Q: An aspartate sits in a loop of the target, the DUF3617 domain-containing protein from Methylobacterium, and a nanobody is modelled against it. Numbering runs sequentially along each chain.

Target: MSLRLFSDGGLIIMSRRWVFLSAAVLAAPLARAAELPRSGTDSYSTTYVTAAFVTMKLGERTVTTYDSSGITRNESGGPMFNNMGTRCLGMREVVGGEALNRGSCIDSDADGDQIFSTYEAKGAKGTHVFVGGTGKYAGMSGTADYTSQSVKSPDGRGMTLVIHQSNWKLSP

Starting nanobody: QVQLVESGGGLVQPRGSLRLSCAASGFTDGIRKVSWYRQAPGKEREMVSTIYFSSGIINYSDSVKGRFTISRDNAKNTVYLHMNSLKPEDTAVYYCNAYVGGERPWGQGTQVTVSS

The two are predicted to dock like this:
Amino acid sequence: MSLRLFSDGGLIIMSRRWVFLSAAVLAAPLARAAELPRSGTDSYSTTYVTAAFVTMKLGERTVTTYDSSGITRNESGGPMFNNMGTRCLGMREVVGGEALNRGSCIDSDADGDQIFSTYEAKGAKGTHVFVGGTGKYAGMSGTADYTSQSVKSPDGRGMTLVIHQSNWKLSP
Amino acid sequence: QVQLVESGGGLVQPRGSLRLSCAASGFTDGIRKVSWYRQAPGKEREMVSTIYFSSGIINYSDSVKGRFTISRDNAKNTVYLHMNSLKPEDTAVYYCNAYVGGERPWGQGTQVTVSS
């Protein structure tokens, strides 16, 4: 049940004896600009598809460079890390069955504002370090620990889901 | 082609006020944001203020917070920079820049001079 309330004199409510408590319709558009939080903790996910990769063998060592793109979505209900296009360039080294990963990423939102990060991983676990941003994300710092899971699409392409737990700050 | 035209610059005394306008035309996609930048002689161009059209977020550089106000008039496709408490160090060419249709067009600039 909702009831729109305007300034004085605007509305006559004809009701029976049963009166419901109405949530007031908040007044007109907020005159003040909205701002992002200056710090927070968020869980967010990125779904990647690898667009290109190159692999070399160095004896027992395998080195792969890759270019991955994806979509990042906030899982905590906040505005950060939500509906962003993500691109990462990285390198994976495998020796003795151990995978080490490092690279850099850009996340871009619909306004063209960007978050910059670097990352390192051992196996399926890693950490992003936020190293700046543009526009709304200027001065971005902090980290996001993550776990990755890889699957194949029915046509054989590798896809990766990455779940992050972040602790981040924007400059004051 | 998207075009941005700045106006409203001029000579003003310290502690004076001025309103700059950035009029946008020639776009087919919605404007996502508009920013004011400034460049003083011998200095790098720096961001002054940005207004985001969808979210309503507004950012100011530290050097202008509390003195400058950015606003927009959607009916006129115009963004304003209201500059108050002007200082000689605010002397610069002021440029507007937009993000629209994946492009980042710039205006030609308008000179603001605050007398010493």

What kind of evidence is there?

A: Every structure and binding outcome here is computed, and none is measured. The aspartate is the target's Asp111. Mutations are always in the binder, and each design is built from the running best and compared with it.

Q: The first design makes p.Arg32Tyr in CDR1 and p.Ser55Ala in CDR2. Binder Arg32 forms a salt bridge with target Asp111, lies against Ala110 and hydrogen-bonds to its backbone, while Ser55 only grazes target Ala34. What happens?

A: Computed binding goes down sharply, and no reliable pose emerges. Tyrosine has no positive charge to offer the aspartate, a likely cost, though the two mutations are not separated.

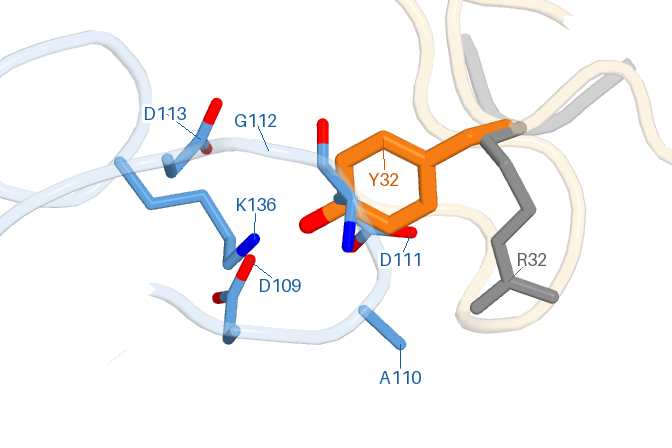
p.Arg32Tyr overlaid on the earlier pose near target Ala110 and Asp111, with the old side chain gray, the new one orange and target residues blue. Dashes in these pictures mark polar contacts in a single prediction; the text goes by what most predictions agree on, which may be fewer bonds.

Q: Next come p.Tyr52Ser in CDR2 and p.Tyr99Gly in CDR3. Tyr52 rests against target Asp111, Asp113 and Lys136, hydrogen-bonding to Asp113 and the Lys136 backbone. Tyr99 covers target Asp111 and Gly112.

A: The design ranks far lower, with its placement uncertain. Removing both rings probably strips away much of the surface that fits around the aspartates.

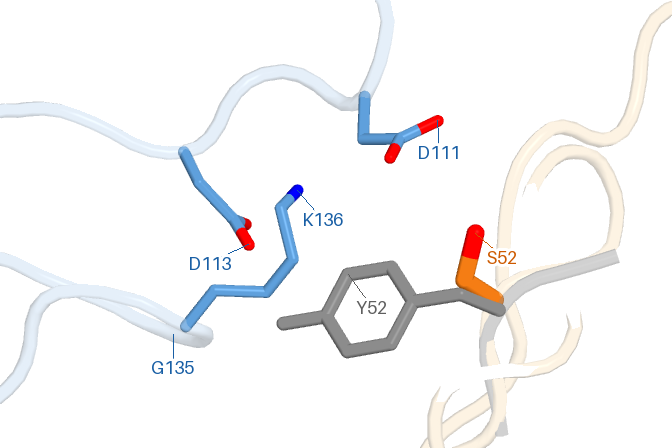
p.Tyr52Ser overlaid on the earlier pose near target Asp111, Asp113 and Lys136.

Q: What about p.Ser55His, p.Gly56Asn and p.Asn59Gln, all in CDR2? Ser55 grazes target Ala34, Gly56 shares a backbone hydrogen bond with it, and Asn59 brushes target Gly135 and Lys136.

A: Computed binding goes up greatly, making this the running best. His55 reaches target Pro79, and Asn56 keeps the backbone bond while adding contact with Ala33. Gln59 meets target Leu36 and hydrogen-bonds to the Gly135 backbone. Elsewhere, binder Lys33 bonds to the Asp111 backbone, Ile58 pairs its backbone with that of Leu36, and framework Lys65 forms a salt bridge with target Glu35. Longer side chains seem to close gaps and seat CDR2 along the target's chain, but the credit belongs to the three together.

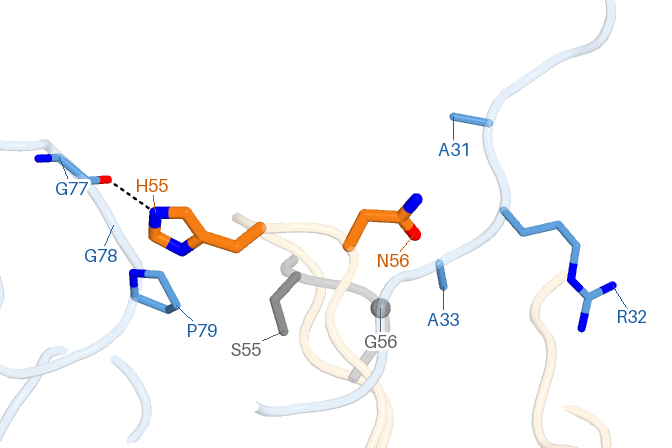
p.Gly56Asn and p.Ser55His near target Ala31, Ala33 and Pro79.

Q: Then p.Asn56Met and p.Gln59His? Asn56 contacts target Ala33 and the Ala34 backbone, and Gln59 contacts Leu36 and the Gly135 backbone.

A: These are predicted to impair binding. Met56 preserves both contacts, but His59 only skims its surroundings and makes no hydrogen bond to Gly135. A rigid ring may be unable to reach where glutamine's flexible amide does.

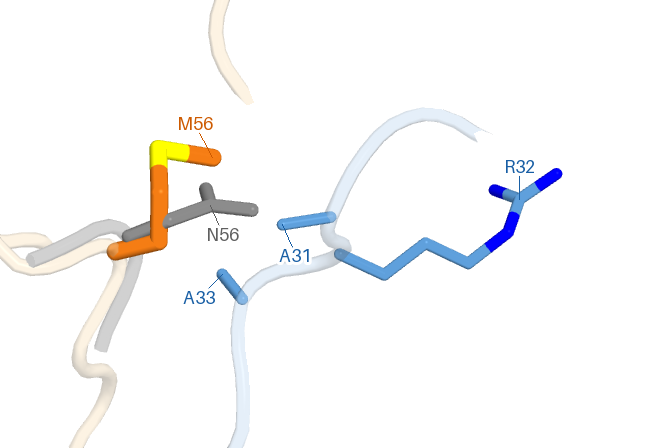
p.Asn56Met near target Ala31, Arg32 and Ala33.

Q: How do p.Ser54Gly and p.Ile57Thr fare? Ser54 is in faint contact with target Asp111, and Ile57 lies against target Ala34 and Leu36.

A: The design ranks higher and becomes the running best. Gly54 has no stable partner, and Thr57 retains Leu36. Binder Tyr52 now meets Leu36 too, His55 hydrogen-bonds to target Asp111, and Gln59 shifts its bond from the Gly135 backbone to that of Lys136. A flexible glycine and a smaller branched residue may let the loop settle closer.

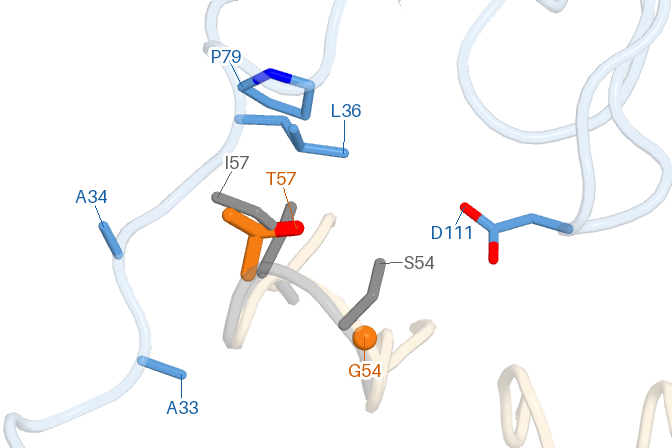
p.Ile57Thr and p.Ser54Gly near target Ala34, Leu36 and Asp111.

Q: Now take p.Arg32Trp, p.Tyr52Thr and p.Thr57Ile. Arg32 pairs with target Asp111, Tyr52 bonds to Asp113 and the Lys136 backbone, and Thr57 touches Leu36.

A: Computed binding goes down steeply, leaving no dependable pose. Tryptophan cannot form the salt bridge, and threonine is probably too short to span tyrosine's partners.

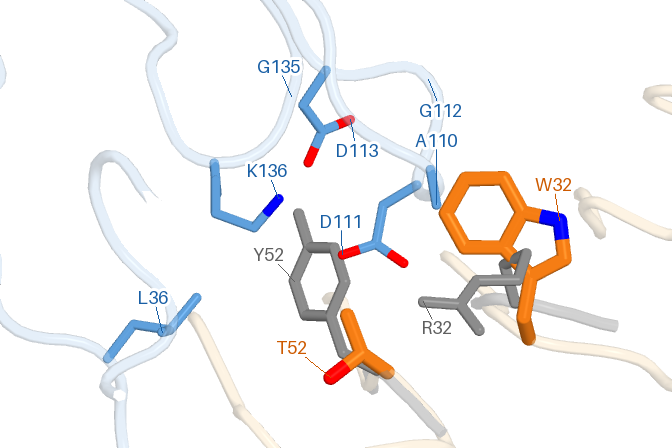
p.Arg32Trp and p.Tyr52Thr overlaid on the earlier pose near target Asp111, Asp113 and Lys136.

Q: What if p.His55Ser and p.Gln59Asn restore the starting residues? His55 touches target Pro79 and bonds to Asp111, while Gln59 lies along Leu36 and Lys136 and bonds to the latter's backbone.

A: That ranks much lower. Ser55 finds no lasting partner, and Asn59 only brushes Gly135 and Lys136. Binder Tyr52 also loses Leu36, and Ile58 loses its contact with Glu35. Both replacements are polar but shorter, which suggests that reach matters at one or both positions.

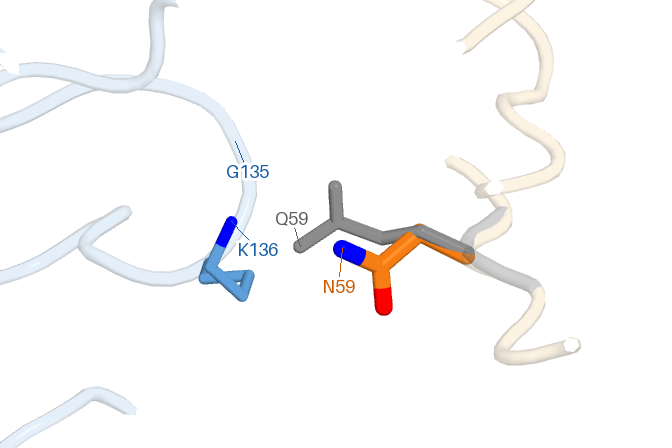
p.Gln59Asn near target Gly135 and Lys136, with the old binder overlaid on the new pose.

Q: Consider p.Arg32Tyr, p.Tyr52Asn and p.Tyr99Leu. All three old residues contact target Asp111, and Tyr52 also bonds to Asp113 and Lys136.

A: They are predicted to impair binding severely, and the complex is poorly defined. Losing a charge and two rings probably undoes the fit around the acidic patch.

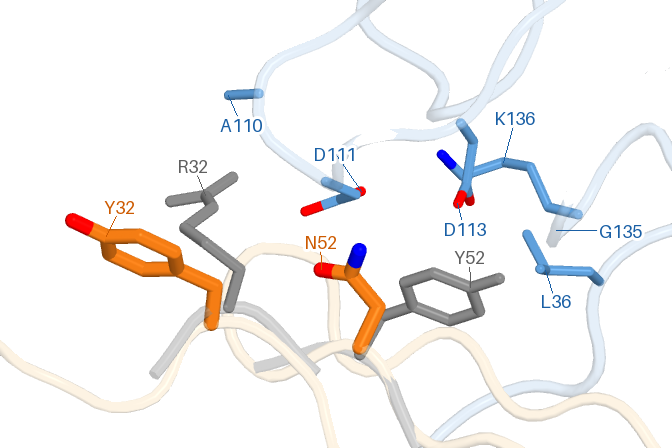
p.Tyr52Asn and p.Arg32Tyr overlaid on the earlier pose near target Asp111, Asp113 and Lys136.

Q: And p.Asn56Lys with p.Gln59Asn? In the running best, Asn56 bonds to the backbone of target Ala31 as well as Ala34 and touches Ala33. Gln59 bonds to the Lys136 backbone.

A: Computed binding goes far down, with no trustworthy placement. Asparagine at 59 probably falls short again, and lysine at 56 may be unwelcome near the target's own Arg32.

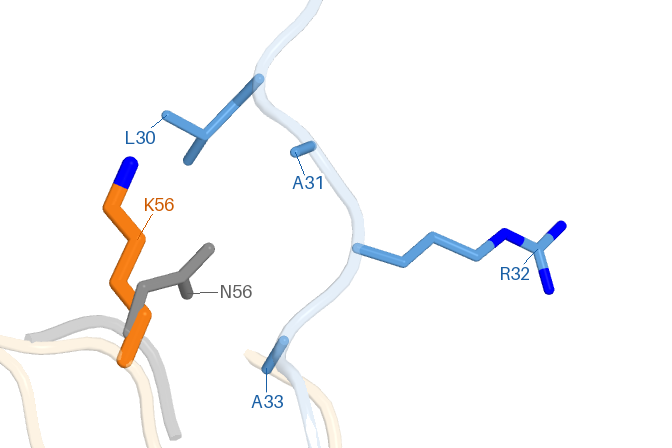
p.Asn56Lys overlaid on the earlier pose near target Ala31, Arg32 and Ala33.

Q: What of p.Thr57Asn and p.Ile58Ala? Thr57 touches target Leu36. Ile58 lies against Glu35 and makes backbone hydrogen bonds with Ala34 and Leu36.

A: The pair ranks far lower. Asn57 only skims target Ala33 through Glu35, and Ala58 has no persistent contact. Binder His55 loses its bond to Asp111, while Gln59 leaves Leu36 and moves its bond back to Gly135. Branched residues such as threonine and isoleucine favor an extended backbone, so replacing both may loosen the strand-like pairing.

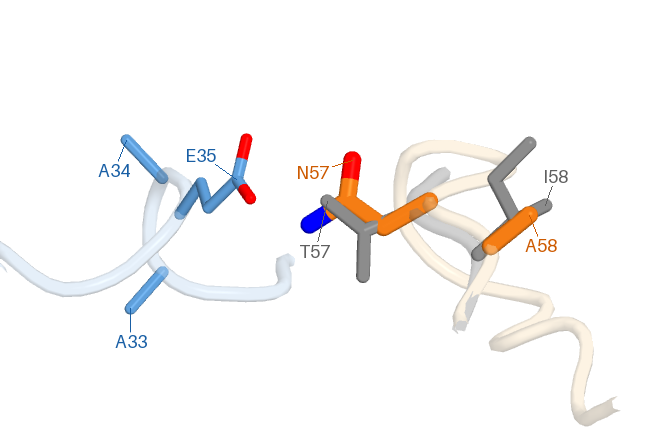
p.Thr57Asn and p.Ile58Ala near target Ala33, Ala34 and Glu35, with the old binder overlaid on the new pose.

Q: Another design combines p.His55Ser, p.Thr57Ile and p.Arg104Ser. His55 contacts target Pro79 and Asp111, Thr57 contacts Leu36, and Arg104 in CDR3 bonds to the Gly112 backbone.

A: Computed binding goes down a long way. Ile57 touches Leu36 and Pro79, but neither serine holds on to the target, and binder Ile58 loses its backbone bond to Leu36. The added greasy contact apparently cannot make up for the lost hydrogen bonds.

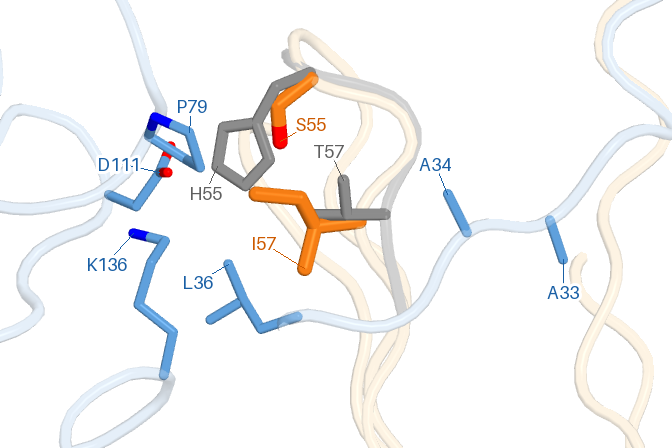
p.Thr57Ile and p.His55Ser near target Leu36, Pro79 and Asp111.

Q: How about p.Arg32Ala and p.Asn56Asp? Binder Arg32 pairs with target Asp111, and Asn56 bonds to the Ala31 and Ala34 backbones.

A: This ranks much lower and yields no convincing pose. Alanine gives up the salt bridge, and aspartate lacks asparagine's side-chain hydrogen-bond donor. Both also make the binder more negative, which probably suits an acidic site poorly.

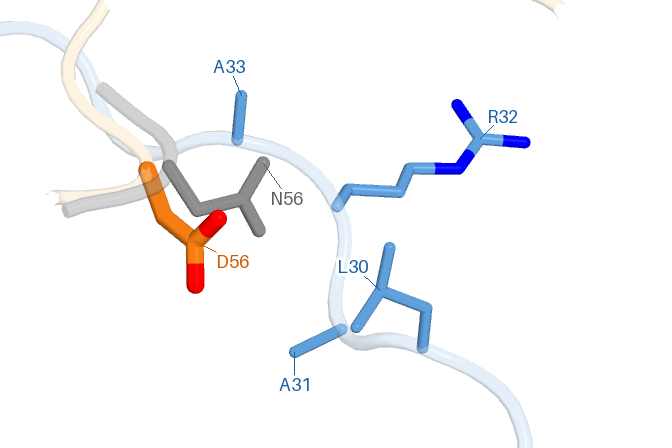
p.Asn56Asp overlaid on the earlier pose near target Ala31, Arg32 and Ala33.

Q: Then there are p.Thr57Ile and p.Gln59Leu. Both old residues touch target Leu36, and Gln59 also lies against Lys136 and bonds to its backbone.

A: The mutations are predicted to impair binding. Ile57 keeps Leu36, and Leu59 rests against Gly135 and Lys136 without a hydrogen bond. Binder Tyr52 trades contact with Leu36 for contact with Asp113, His55 loses Pro79, and Ile58 loses Glu35. Leucine seems to fill some of glutamine's space without replacing its amide.

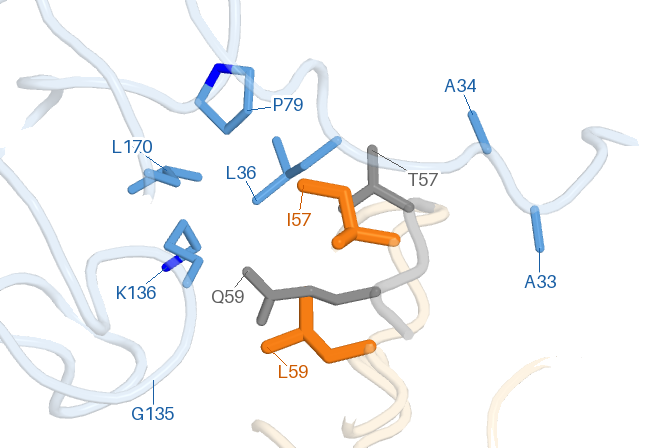
p.Gln59Leu and p.Thr57Ile near target Leu36, Gly135 and Lys136.

Q: What do p.Gln59Lys and p.Arg104Lys do? The old residues bond to the target backbone at Lys136 and Gly112, respectively.

A: Computed binding goes down heavily, and the pose is unresolved. Lys59 would bring a positive charge near target Lys136 and Arg38, while Lys104 lacks arginine's broad hydrogen-bonding tip. Either could be responsible.

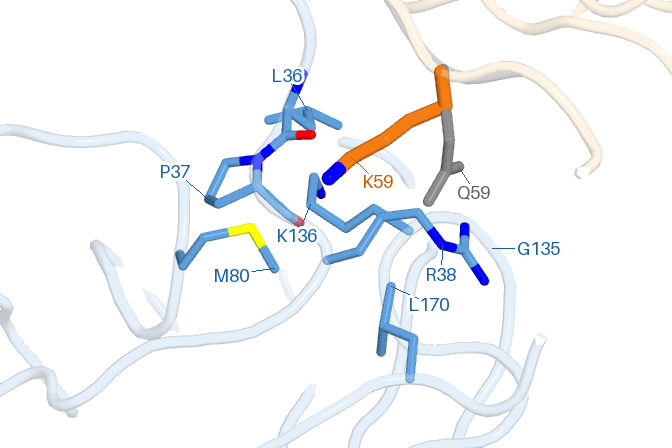
p.Gln59Lys overlaid on the earlier pose near target Leu36, Arg38 and Lys136.

Q: And p.Arg32Lys with p.Tyr52Phe? Arg32 contacts target Ala110 and Asp111, and Tyr52 bonds to Asp113 and the Lys136 backbone.

A: The design ranks far lower, with no reliable placement. Keeping the charge and the ring is not enough, so arginine's geometry, tyrosine's hydroxyl or both probably matter.

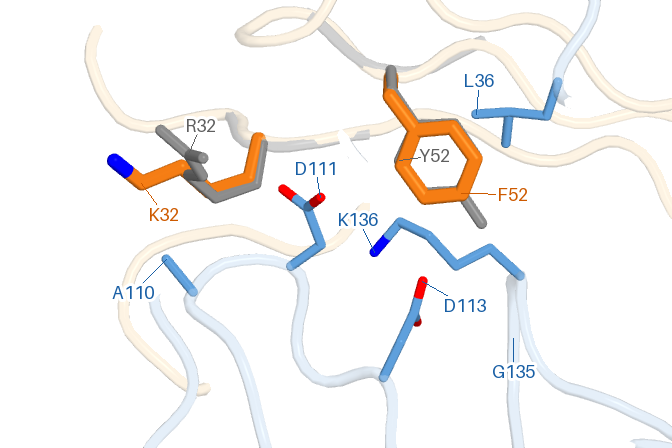
p.Tyr52Phe and p.Arg32Lys overlaid on the earlier pose near target Asp111, Asp113 and Lys136.

Q: Take p.His55Pro, p.Asn56Asp and p.Arg104Phe. The old residues hydrogen-bond to the target at Asp111, at Ala31 and Ala34, and at Gly112, respectively.

A: Together they are predicted to impair binding greatly. Pro55 has no steady partner, Asp56 keeps Ala33 and Ala34 but loses the Ala31 bond, and Phe104 merely lies against Gly112. Each mutation removes a side-chain hydrogen-bond donor, a plausible shared cause.

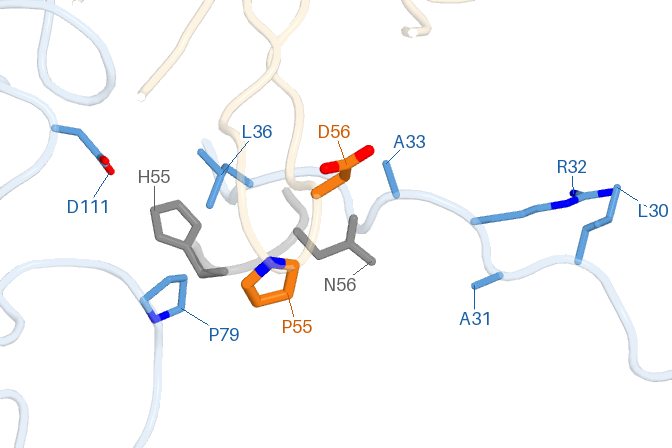
p.Asn56Asp and p.His55Pro near target Ala31, Pro79 and Asp111.

Q: What about p.Tyr52Gln, p.Ile58Tyr and p.Arg104Asn? Tyr52 bonds to target Asp113 and Lys136, Ile58 pairs with Ala34 and Leu36, and Arg104 bonds to Gly112.

A: Computed binding goes down markedly, and no clear pose forms. Amides may lack the ring surface and reach of the residues they replace, but there are no new contacts to show which mutation matters.

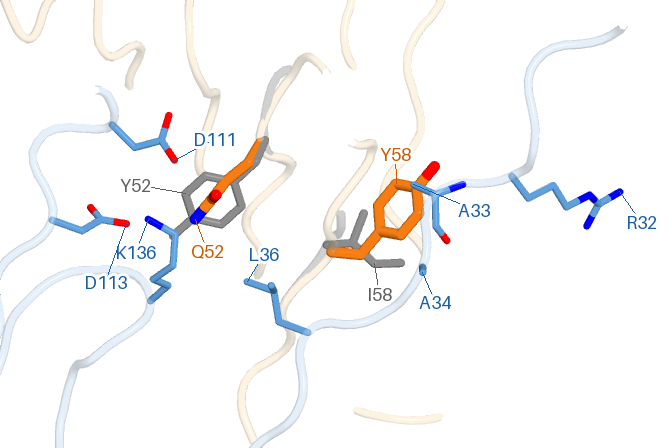
p.Tyr52Gln and p.Ile58Tyr overlaid on the earlier pose near target Ala34, Leu36 and Asp113.

Q: And p.Arg32Val, p.Tyr52Gln and p.Gln59Thr? Arg32 pairs with target Asp111, while Tyr52 and Gln59 both touch Leu36 and bond to the Lys136 backbone.

A: This ranks far lower, without a dependable pose. All three side chains shrink, and probably no longer span the gaps to their partners.

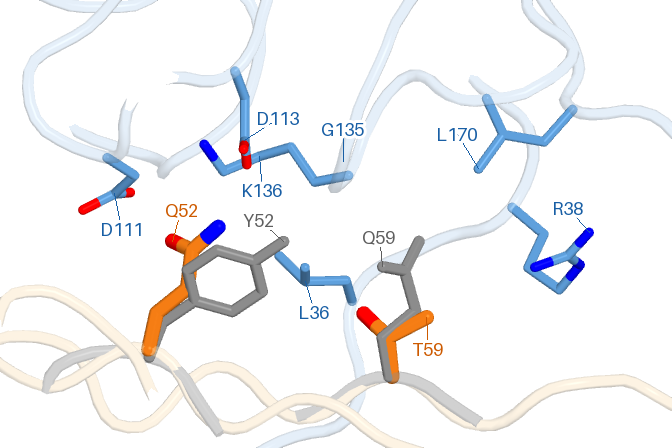
p.Tyr52Gln and p.Gln59Thr overlaid on the earlier pose near target Leu36, Asp113 and Lys136.

Q: Which design is best overall?

A: The one carrying p.Ser54Gly, p.Ser55His, p.Gly56Asn, p.Ile57Thr and p.Asn59Gln, all in CDR2. It ranks far higher than the start, and its interface is predicted with confidence.

Final nanobody: QVQLVESGGGLVQPRGSLRLSCAASGFTDGIRKVSWYRQAPGKEREMVSTIYFGHNTIQYSDSVKGRFTISRDNAKNTVYLHMNSLKPEDTAVYYCNAYVGGERPWGQGTQVTVSS

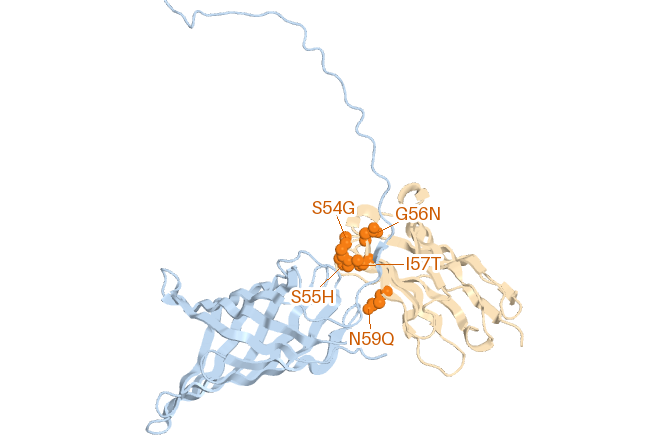
The whole final complex, with the target pale blue, the binder pale orange and side chains that differ from the start as orange spheres.

Q: What does this target want from a binder?

A: The predictions favor positive charges and hydrogen-bond donors around target Asp111, Gly112 and Asp113. Binder Arg32 and Lys33 supply salt bridges, His55 and Arg104 add hydrogen bonds, and Tyr52 and Tyr99 provide rings, with Tyr52 also linking Asp113 to Lys136.

They also favor CDR2 running along target Ala31 to Leu36, with a flexible Gly54, an amide at 56, a small branched Thr57 and a branched Ile58. Glutamine at 59 has the length and polarity to reach the Lys136 backbone. In the framework, Lys65 pairs with target Glu35 and Asp62 touches Pro172.

The predictions argue against shortening 55 or 59, placing a charge at 56 or 59, and trading hydrogen-bonding side chains for greasy ones. Every design that replaces binder Arg32 or Tyr52 loses a reliable pose. Since mutations always come in groups, these preferences for individual positions remain inferences.